Biochemist: The target is a C4-type zinc ribbon domain-containing protein from Propionibacteriales.

Target sequence: MEHETQSLGRRISDLEDAELEVMERLEGAQSELDRLTRELAELDEQLVSREKERDEVAEDISHRQTDARAERERLVGDMPANLLTLYDRLRGQLNGVGVGALRHKRCGGCQLEVGAADLARMTAAPPDEVLRCEECDRILVRTPESGLAKS

Starting binder: KKKKKKKKKKKFKKIFKIAIKEIIKTIKEIEKSGGPSDKSKELLEIIKMLEELKKEGNHQQVLIAILMFFDLLQ

Computed backbone of the complex, before any changes:
Amino acid sequence: MEHETQSLGRRISDLEDAELEVMERLEGAQSELDRLTRELAELDEQLVSREKERDEVAEDISHRQTDARAERERLVGDMPANLLTLYDRLRGQLNGVGVGALRHKRCGGCQLEVGAADLARMTAAPPDEVLRCEECDRILVRTPESGLAKS
Amino acid sequence: KKKKKKKKKKKFKKIFKIAIKEIIKTIKEIEKSGGPSDKSKELLEIIKMLEELKKEGNHQQVLIAILMFFDLLQ
Repeated sequence: MEHETQSLGRRISDLEDAELEVMERLEGAQSELDRLTRELAELDEQLVSREKERDEVAEDISHRQTDARAERERLVGDMPANLLTLYDRLRGQLNGVGVGALRHKRCGGCQLEVGAADLARMTAAPPDEVLRCEECDRILVRTPESGLAKS
Repeated sequence: KKKKKKKKKKKFKKIFKIAIKEIIKTIKEIEKSGGPSDKSKELLEIIKMLEELKKEGNHQQVLIAILMFFDLLQ
């Protein structure tokens, strides 16, 4: 009777200890699940916020492109068609830059100095002739800063 | 003959006015959005170039300078 009671008491105590251990592991797992759930919610909120920022930037870029096209179109009707055709081709071939200013005997497009023979030809050319850079093929605009005036 | 030359001069003044107006509008848009001041400086240089070329009567060069503005519209 006493020996059986003492043996049962020890078995009950062992089961209670095992139960506490399982409960501690369950609480730990639940805490980890709660932490990961919050972390996922935070990441989801960040993702939504960045998507909104991306969409706002994309919309702004789209508006600017439409405005730039409209500005070009207001001028295009008054420009010679053959000059526009040449310009559009060169712009497409030359990474969006079809024209360079000829400044101090240098092409503003490729930044290379123009050779003496080409400068002589450009100086002699009529004002209505479209000049091209021999190195990059860009259209050159001639200004007083070009260095073509005889001095 | 005088009438044809006067018509060409009027068309030239028209495109010059439109170009200056559009360049100034673009500068204002850049400043409003906090855009790069280097682009605004390039546009101001084009305005200066257009005014010099108009003063000298360089019609073709004005048209080519307008294409420089198109390069910056991207």

Structural biologist: All structures and effects on binding here are a model's predictions, presumably reasonable guesses, and none is measured.

Biochemist: True or false: K25Q/T26D/A65I would boost the binder's affinity.

Structural biologist: False; predicted affinity drops sharply. Binder residue 26 trades a hydrogen bond with target Glu71 for a salt bridge with Arg64, and Ile65 presses against target Val141. The binder shifts, pulling its Ile15 and Ile18 off target Asp78 and Leu75. The starting design stays the running best.

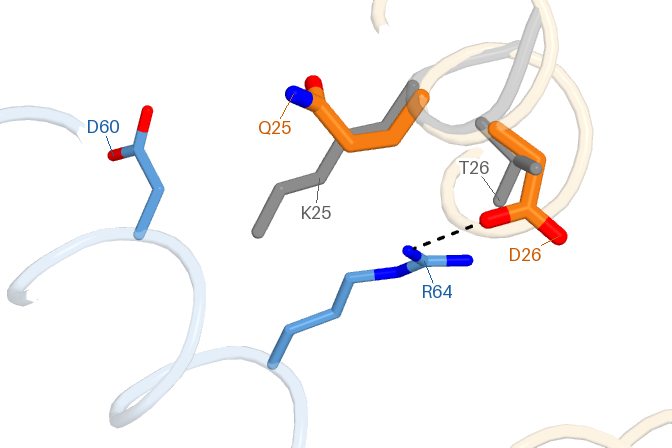
K25Q/T26D near target Asp60 and Arg64, with the old binder laid onto the new pose; old side chains are gray, new ones orange and target residues blue. The close-ups each come from a single predicted structure, whose polar contacts are dashed; the text follows the consensus of the predictions, so the two can differ.

Biochemist: Would E52M/L53R/I66M be a step backward?

Structural biologist: Yes, modelled binding worsens. Met52 settles against target Pro144 and Arg53 hydrogen-bonds to the target's Arg142 backbone, but binder Gln61 loses its own bond there. Met66 also gives up a light touch on target Leu75 and Met79. The peripheral gains apparently don't cover the losses.

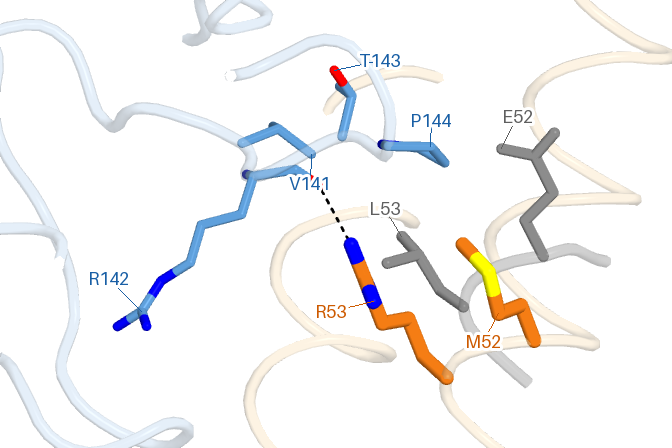
L53R/E52M beside target Val141, Arg142, Thr143 and Pro144.

Biochemist: If the binder carried K11N/E22D/E45K, would it bind more strongly?

Structural biologist: No, predicted binding stays about the same. Asn11 hydrogen-bonds to the backbone of target Asp78, and Lys45 loses only a faint contact with target Arg103. Asp22 inherits glutamate's compromise: attraction to target Arg74, but a like charge nearby in Glu71.

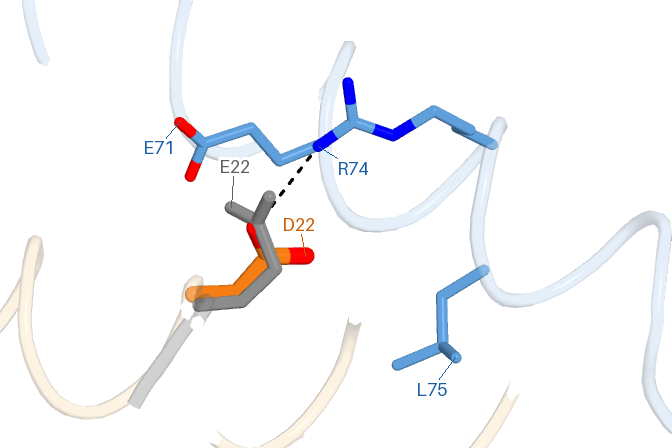
E22D with target Glu71, Arg74 and Leu75.

Biochemist: Is the binder improved by A19I/S33T/F69A?

Structural biologist: It appears not; computed binding worsens. Ile19 only grazes target Leu75, as alanine does, and position 33 stays clear of the target. Ala69 lacks the ring that rests on Leu75, so lost hydrophobic cover is a plausible cause.

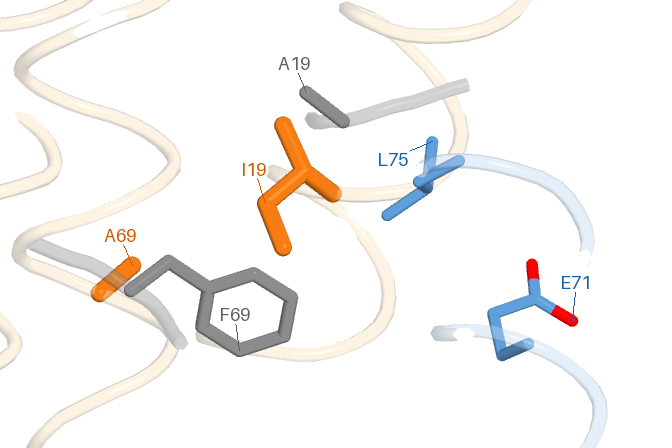
A19I/F69A near target Glu71 and Leu75.

Biochemist: True or false: E22D/F70Q/L73I would raise affinity.

Structural biologist: False; predicted affinity stays level. Asp22 keeps the salt bridge to target Arg74. Gln70 still lies against target Leu75, Val76 and Tyr87 and adds a backbone hydrogen bond with Arg91, while Ile73 lets go of target Glu71 and Arg72. This end of the binder's third helix seems to have some latitude.

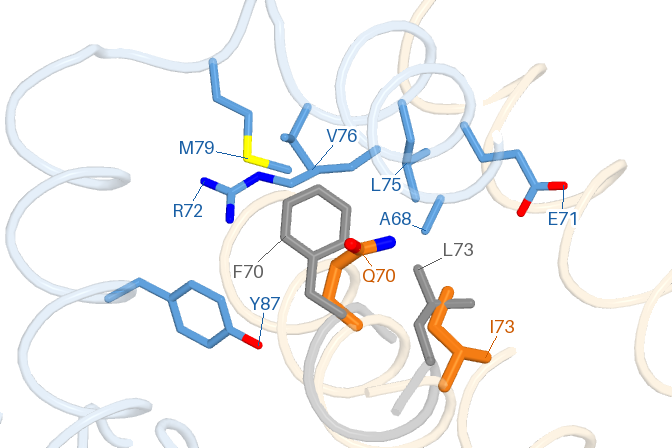
F70Q/L73I among target Ala68, Glu71, Arg72, Leu75, Val76, Met79 and Tyr87.

Biochemist: Would I15M/K25R/M49L set the binder back?

Structural biologist: No, the prediction is more like standing still. Met15 reaches beyond target Asp78 to Leu75 and Met79. Binder residue 25, a lysine uncomfortably near target Arg74, becomes an arginine paired with Glu71. But Leu49 loses target Val141, and binder Gln61 loses its bond to target Pro127, so the changes may cancel.

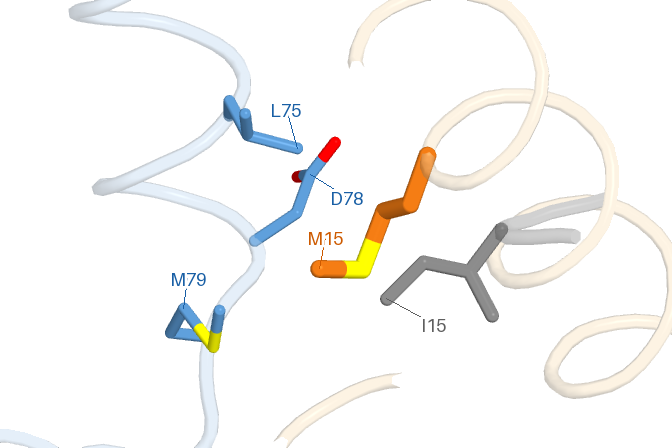
I15M against target Leu75, Asp78 and Met79.

Biochemist: With E22M/K25R/L63V, would binding get stronger?

Structural biologist: Yes, it is predicted to strengthen. Met22 gives up the salt bridge to target Arg74, but removes the repulsion with Glu71 and nestles against Glu71, Arg72 and Leu75. Arg25 pairs with Glu71, and Val63 keeps contact with target Met79. A flexible, uncharged side chain plausibly suits this mix of opposite charges and exposed leucine, though no swap is isolated. This becomes the running best.

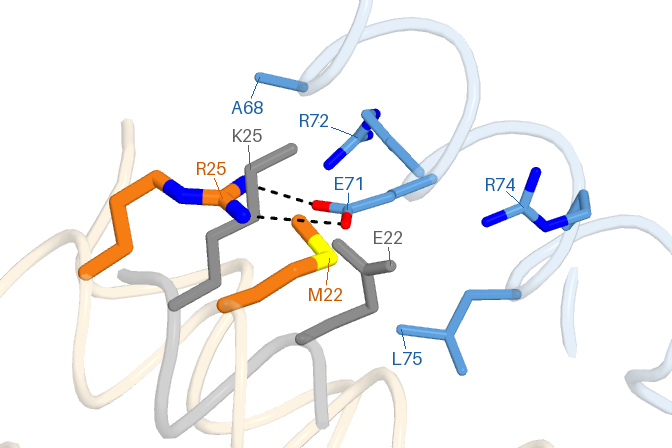
E22M/K25R facing target Ala68, Glu71, Arg72, Arg74 and Leu75.

Biochemist: Does V63D/I64L/A65L improve on that?

Structural biologist: It appears not; modelled binding is far worse. Asp63 brings a charge into a hydrophobic area and moves from target Met79 to Leu75. Leu64 abandons target Ile139 and Val141 for Met79 and Leu83, while Leu65 only brushes target Val99. The binder slides, and its first helix loses contacts too.

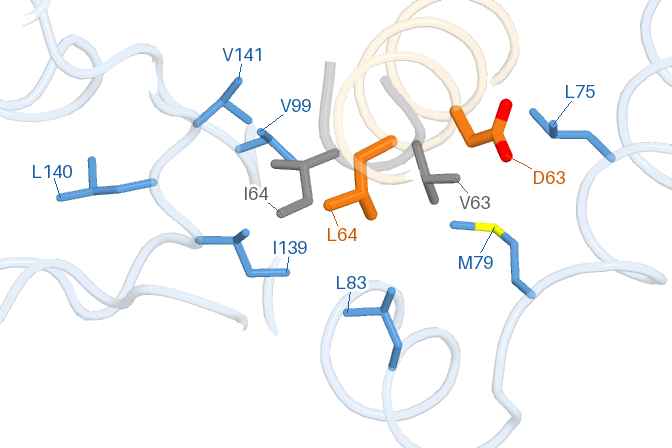
I64L/V63D with target Leu75, Met79, Leu83, Val99, Ile139, Leu140 and Val141.

Biochemist: True or false: I15M/E45Q/M68Y would boost affinity.

Structural biologist: True, predicted affinity goes up. Tyr68 keeps methionine's contacts with target Val99 and Ala101 and extends to Val141, as a broad ring can across a sheet. Met15 touches target Leu75 and Asp78, as isoleucine does in the running best. Gln45 hydrogen-bonds to target Arg103, whose salt bridge passes to binder Glu42. The ring is an attractive explanation, but the swaps come together, and all carry forward as the new running best.

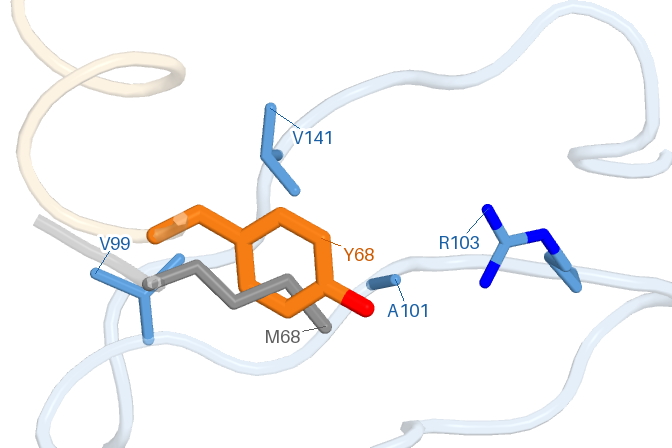
M68Y beside target Val99, Ala101, Arg103 and Val141.

Biochemist: Would Q45E/M49L/Q74N be a step backward?

Structural biologist: No, computed binding holds steady. Glu45 drops the bond to target Arg103, Leu49 only skims target Val141 and Thr143, and Asn74 preserves the hydrogen bond to the target's Gly96 backbone. The loosened contacts seem to matter little, and the running best stands.

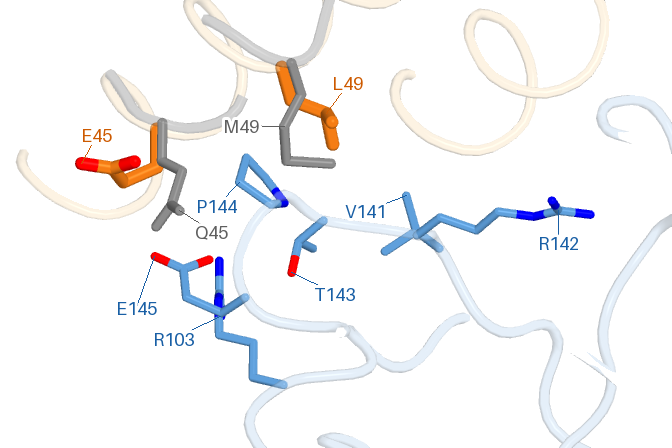
M49L/Q45E near target Arg103 and the stretch from Val141 to Glu145.

Biochemist: If the binder carried M49D/Q60L/L67I, would it hold more tightly?

Structural biologist: No, it is predicted to weaken instead. Asp49 trades target Val141 for a salt bridge with Arg103. Leu60 cannot make glutamine's hydrogen bond to the target's Asp128 backbone, and also leaves Leu83 and Val130. Ile67 adds target Leu83 and Val99 to Met79 and Tyr87, so touching more residues is no guarantee of a gain.

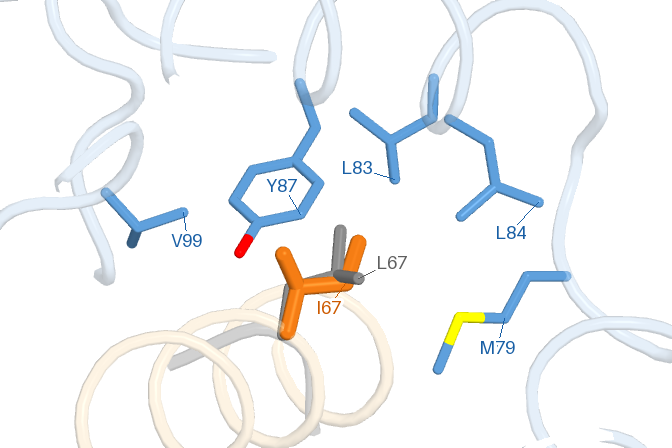
L67I among target Met79, Leu83, Leu84, Tyr87 and Val99.

Biochemist: Is the binder improved by M15Q/E42H/L67N?

Structural biologist: It appears not; the prediction is far worse, and the model cannot place the binder reliably. In the running best, Met15 covers target Leu75, Glu42 pairs with target Arg103, and Leu67 sits against target Met79 and Tyr87. Making those hydrophobic contacts polar may be costly, but new contacts can't be read.

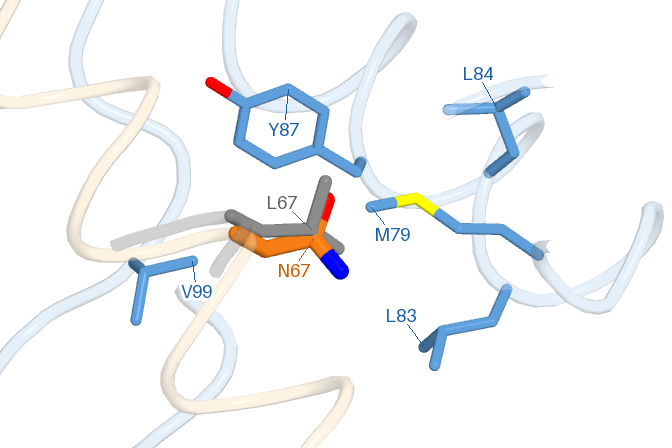
L67N laid onto the running best's pose, with target Met79, Leu83, Leu84, Tyr87 and Val99.

Biochemist: True or false: I18L/R25N/A65V would increase affinity.

Structural biologist: False; predicted affinity falls steeply. Leu18 leaves target Arg74 and Leu75, Asn25 loses the salt bridge to target Glu71, and Val65 only grazes target Val99 and Val141. The binder shifts, as in the earlier designs that enlarge its Ala65, which suggests little room there.

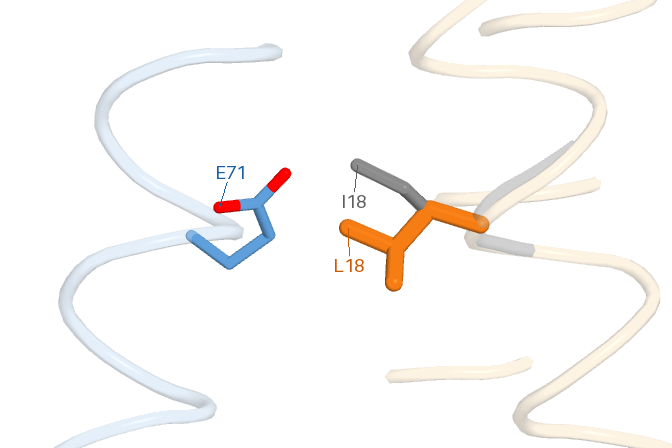
I18L near target Glu71, with the old binder laid onto the new pose.

Biochemist: Would I18L/P36D/Q45E cost the binder anything?

Structural biologist: No, it stands still in the model. Here Leu18 keeps target Arg74 and Leu75 and adds Glu71. Asp36 lies in a loop away from the target, and Glu45 has only a faint contact with target Arg103. That points to R25N or A65V, rather than I18L, as the previous design's trouble.

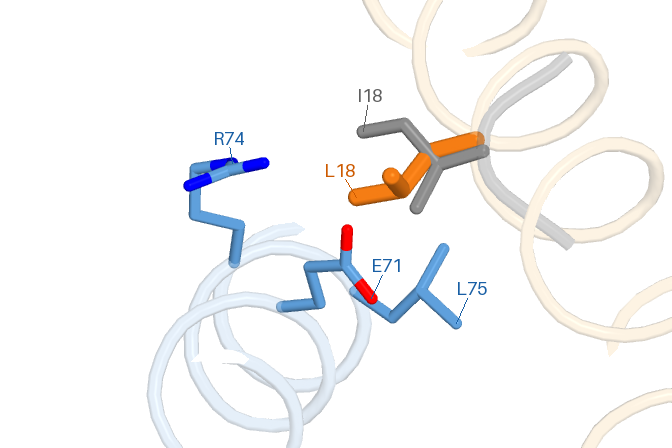
I18L against target Glu71, Arg74 and Leu75.

Biochemist: With A19M/R25D/D71P, would binding get stronger?

Structural biologist: No, it is expected to weaken greatly. Met19 loosens the contact with target Leu75, and Asp25 turns attraction to target Glu71 into repulsion. Pro71 loses the aspartate's hydrogen bonds to target Tyr87 and the backbone of Gly98 and Val99, and proline also tends to disrupt helices. Any of these could contribute.

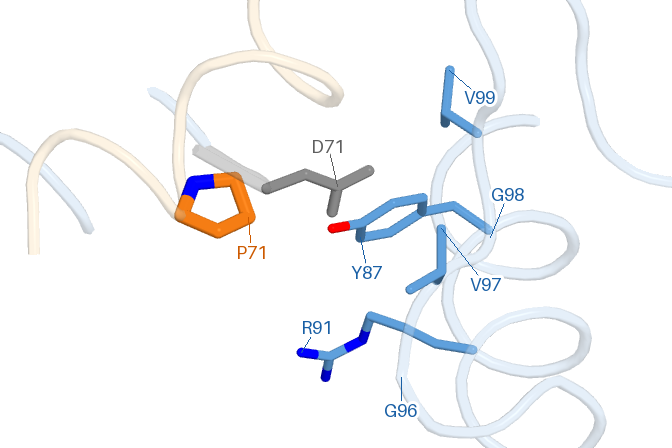
D71P beside target Tyr87, Arg91, Gly96, Val97, Gly98 and Val99.

Biochemist: Does A19E/M22Y/N58H improve the binder?

Structural biologist: It appears not; predicted binding worsens. Glu19 puts a charge against target Leu75. Tyr22 leaves target Glu71 and Leu75 for Ala68, and binder Arg25 loses its salt bridge. His58 leans on target Pro127 and Asp128 without asparagine's hydrogen bond to the backbone. The first helix probably fits less well.

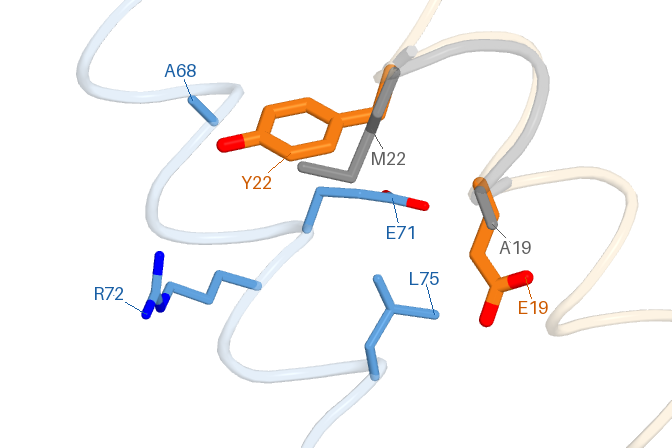
M22Y/A19E near target Ala68, Glu71, Arg72 and Leu75.

Biochemist: True or false: M15L/Q61I/Y68L would boost affinity.

Structural biologist: False; computed affinity goes far down. Leu15 keeps methionine's partners, but Ile61 cannot hydrogen-bond to the backbone of target Pro127 and Glu129. Leu68 retains target Val99 while uncovering Ala101 and Val141. Those losses on the third helix look the likelier causes.

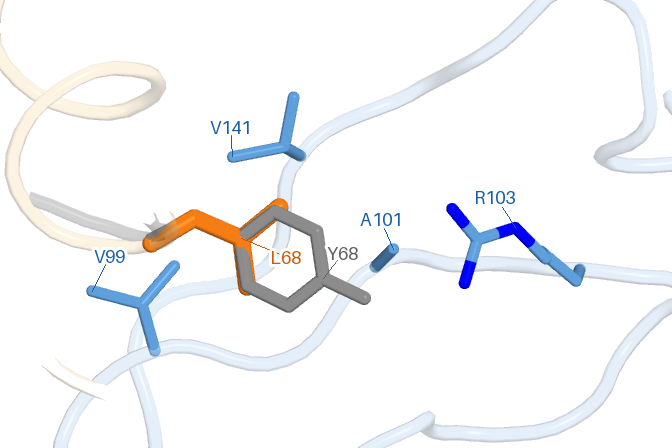
Y68L with target Val99, Ala101, Arg103 and Val141.

Biochemist: Would M22F/A65S/L67P be a step backward?

Structural biologist: Yes, predicted binding worsens greatly. Phe22 adds target Ala68 and Arg72 to methionine's partners, Ser65 still grazes target Val141, and Pro67 still meets target Met79 and Tyr87. These contacts hardly explain the drop. Proline may strain the third helix, whose Gln61 loses its bond to target Glu129.

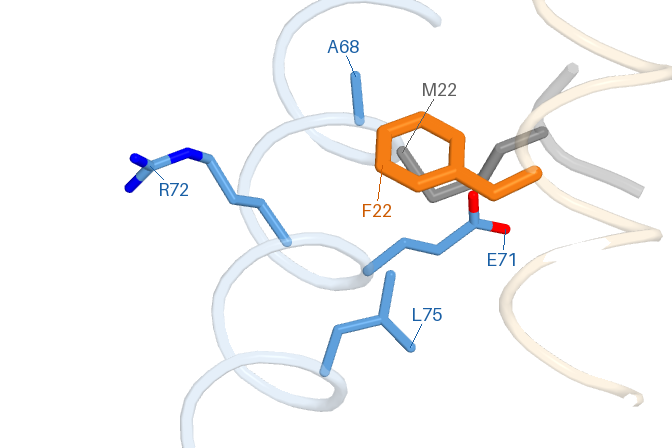
M22F against target Ala68, Glu71, Arg72 and Leu75.

Biochemist: Which design comes out best overall?

Structural biologist: The one carrying I15M/E22M/K25R/E45Q/L63V/M68Y. It is predicted to bind better than the start, with a confidently modelled interface.

Its sequence is: KKKKKKKKKKKFKKMFKIAIKMIIRTIKEIEKSGGPSDKSKELLQIIKMLEELKKEGNHQQVVIAILYFFDLLQ

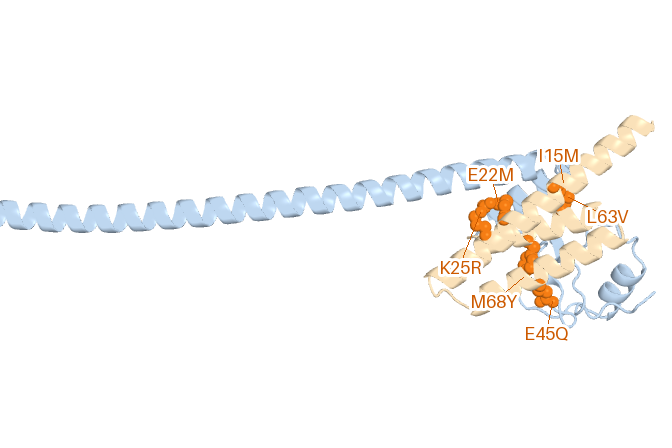
The whole final complex, with the target pale blue, the binder pale orange and side chains that differ from the start as orange spheres.

Biochemist: So what does this target want from a binder?

Structural biologist: The predictions favor a hydrophobic third helix with polar anchors at both ends. Binder Val63, Ile66, Leu67 and Phe70 gather around target Met79, while Ile64 and the broad Tyr68 cover the target's strands at Val99, Ala101, Ile139 and Val141. At one end, binder Asn58, Gln60 and Gln61 hydrogen-bond to the backbone of the target's Pro127 to Glu129 loop. At the other, binder Asp71 bonds to target Tyr87, Gly98 and Val99.

On the first helix, they favor nonpolar residues around target Leu75, namely Met15, isoleucine or leucine at 18, a small Ala19 and a flexible Met22, with Arg25 opposite target Glu71. Binder positions 45, 70, 73 and 74 tolerate the swaps tried, and 49 accepts leucine.

They disfavor replacing binder Ala65, putting charged or polar residues at 63 or 67, proline in the third helix, rings at 22, and losing the positive charge at 25 or the polar anchors. Since the swaps always come in groups, each preference is an inference.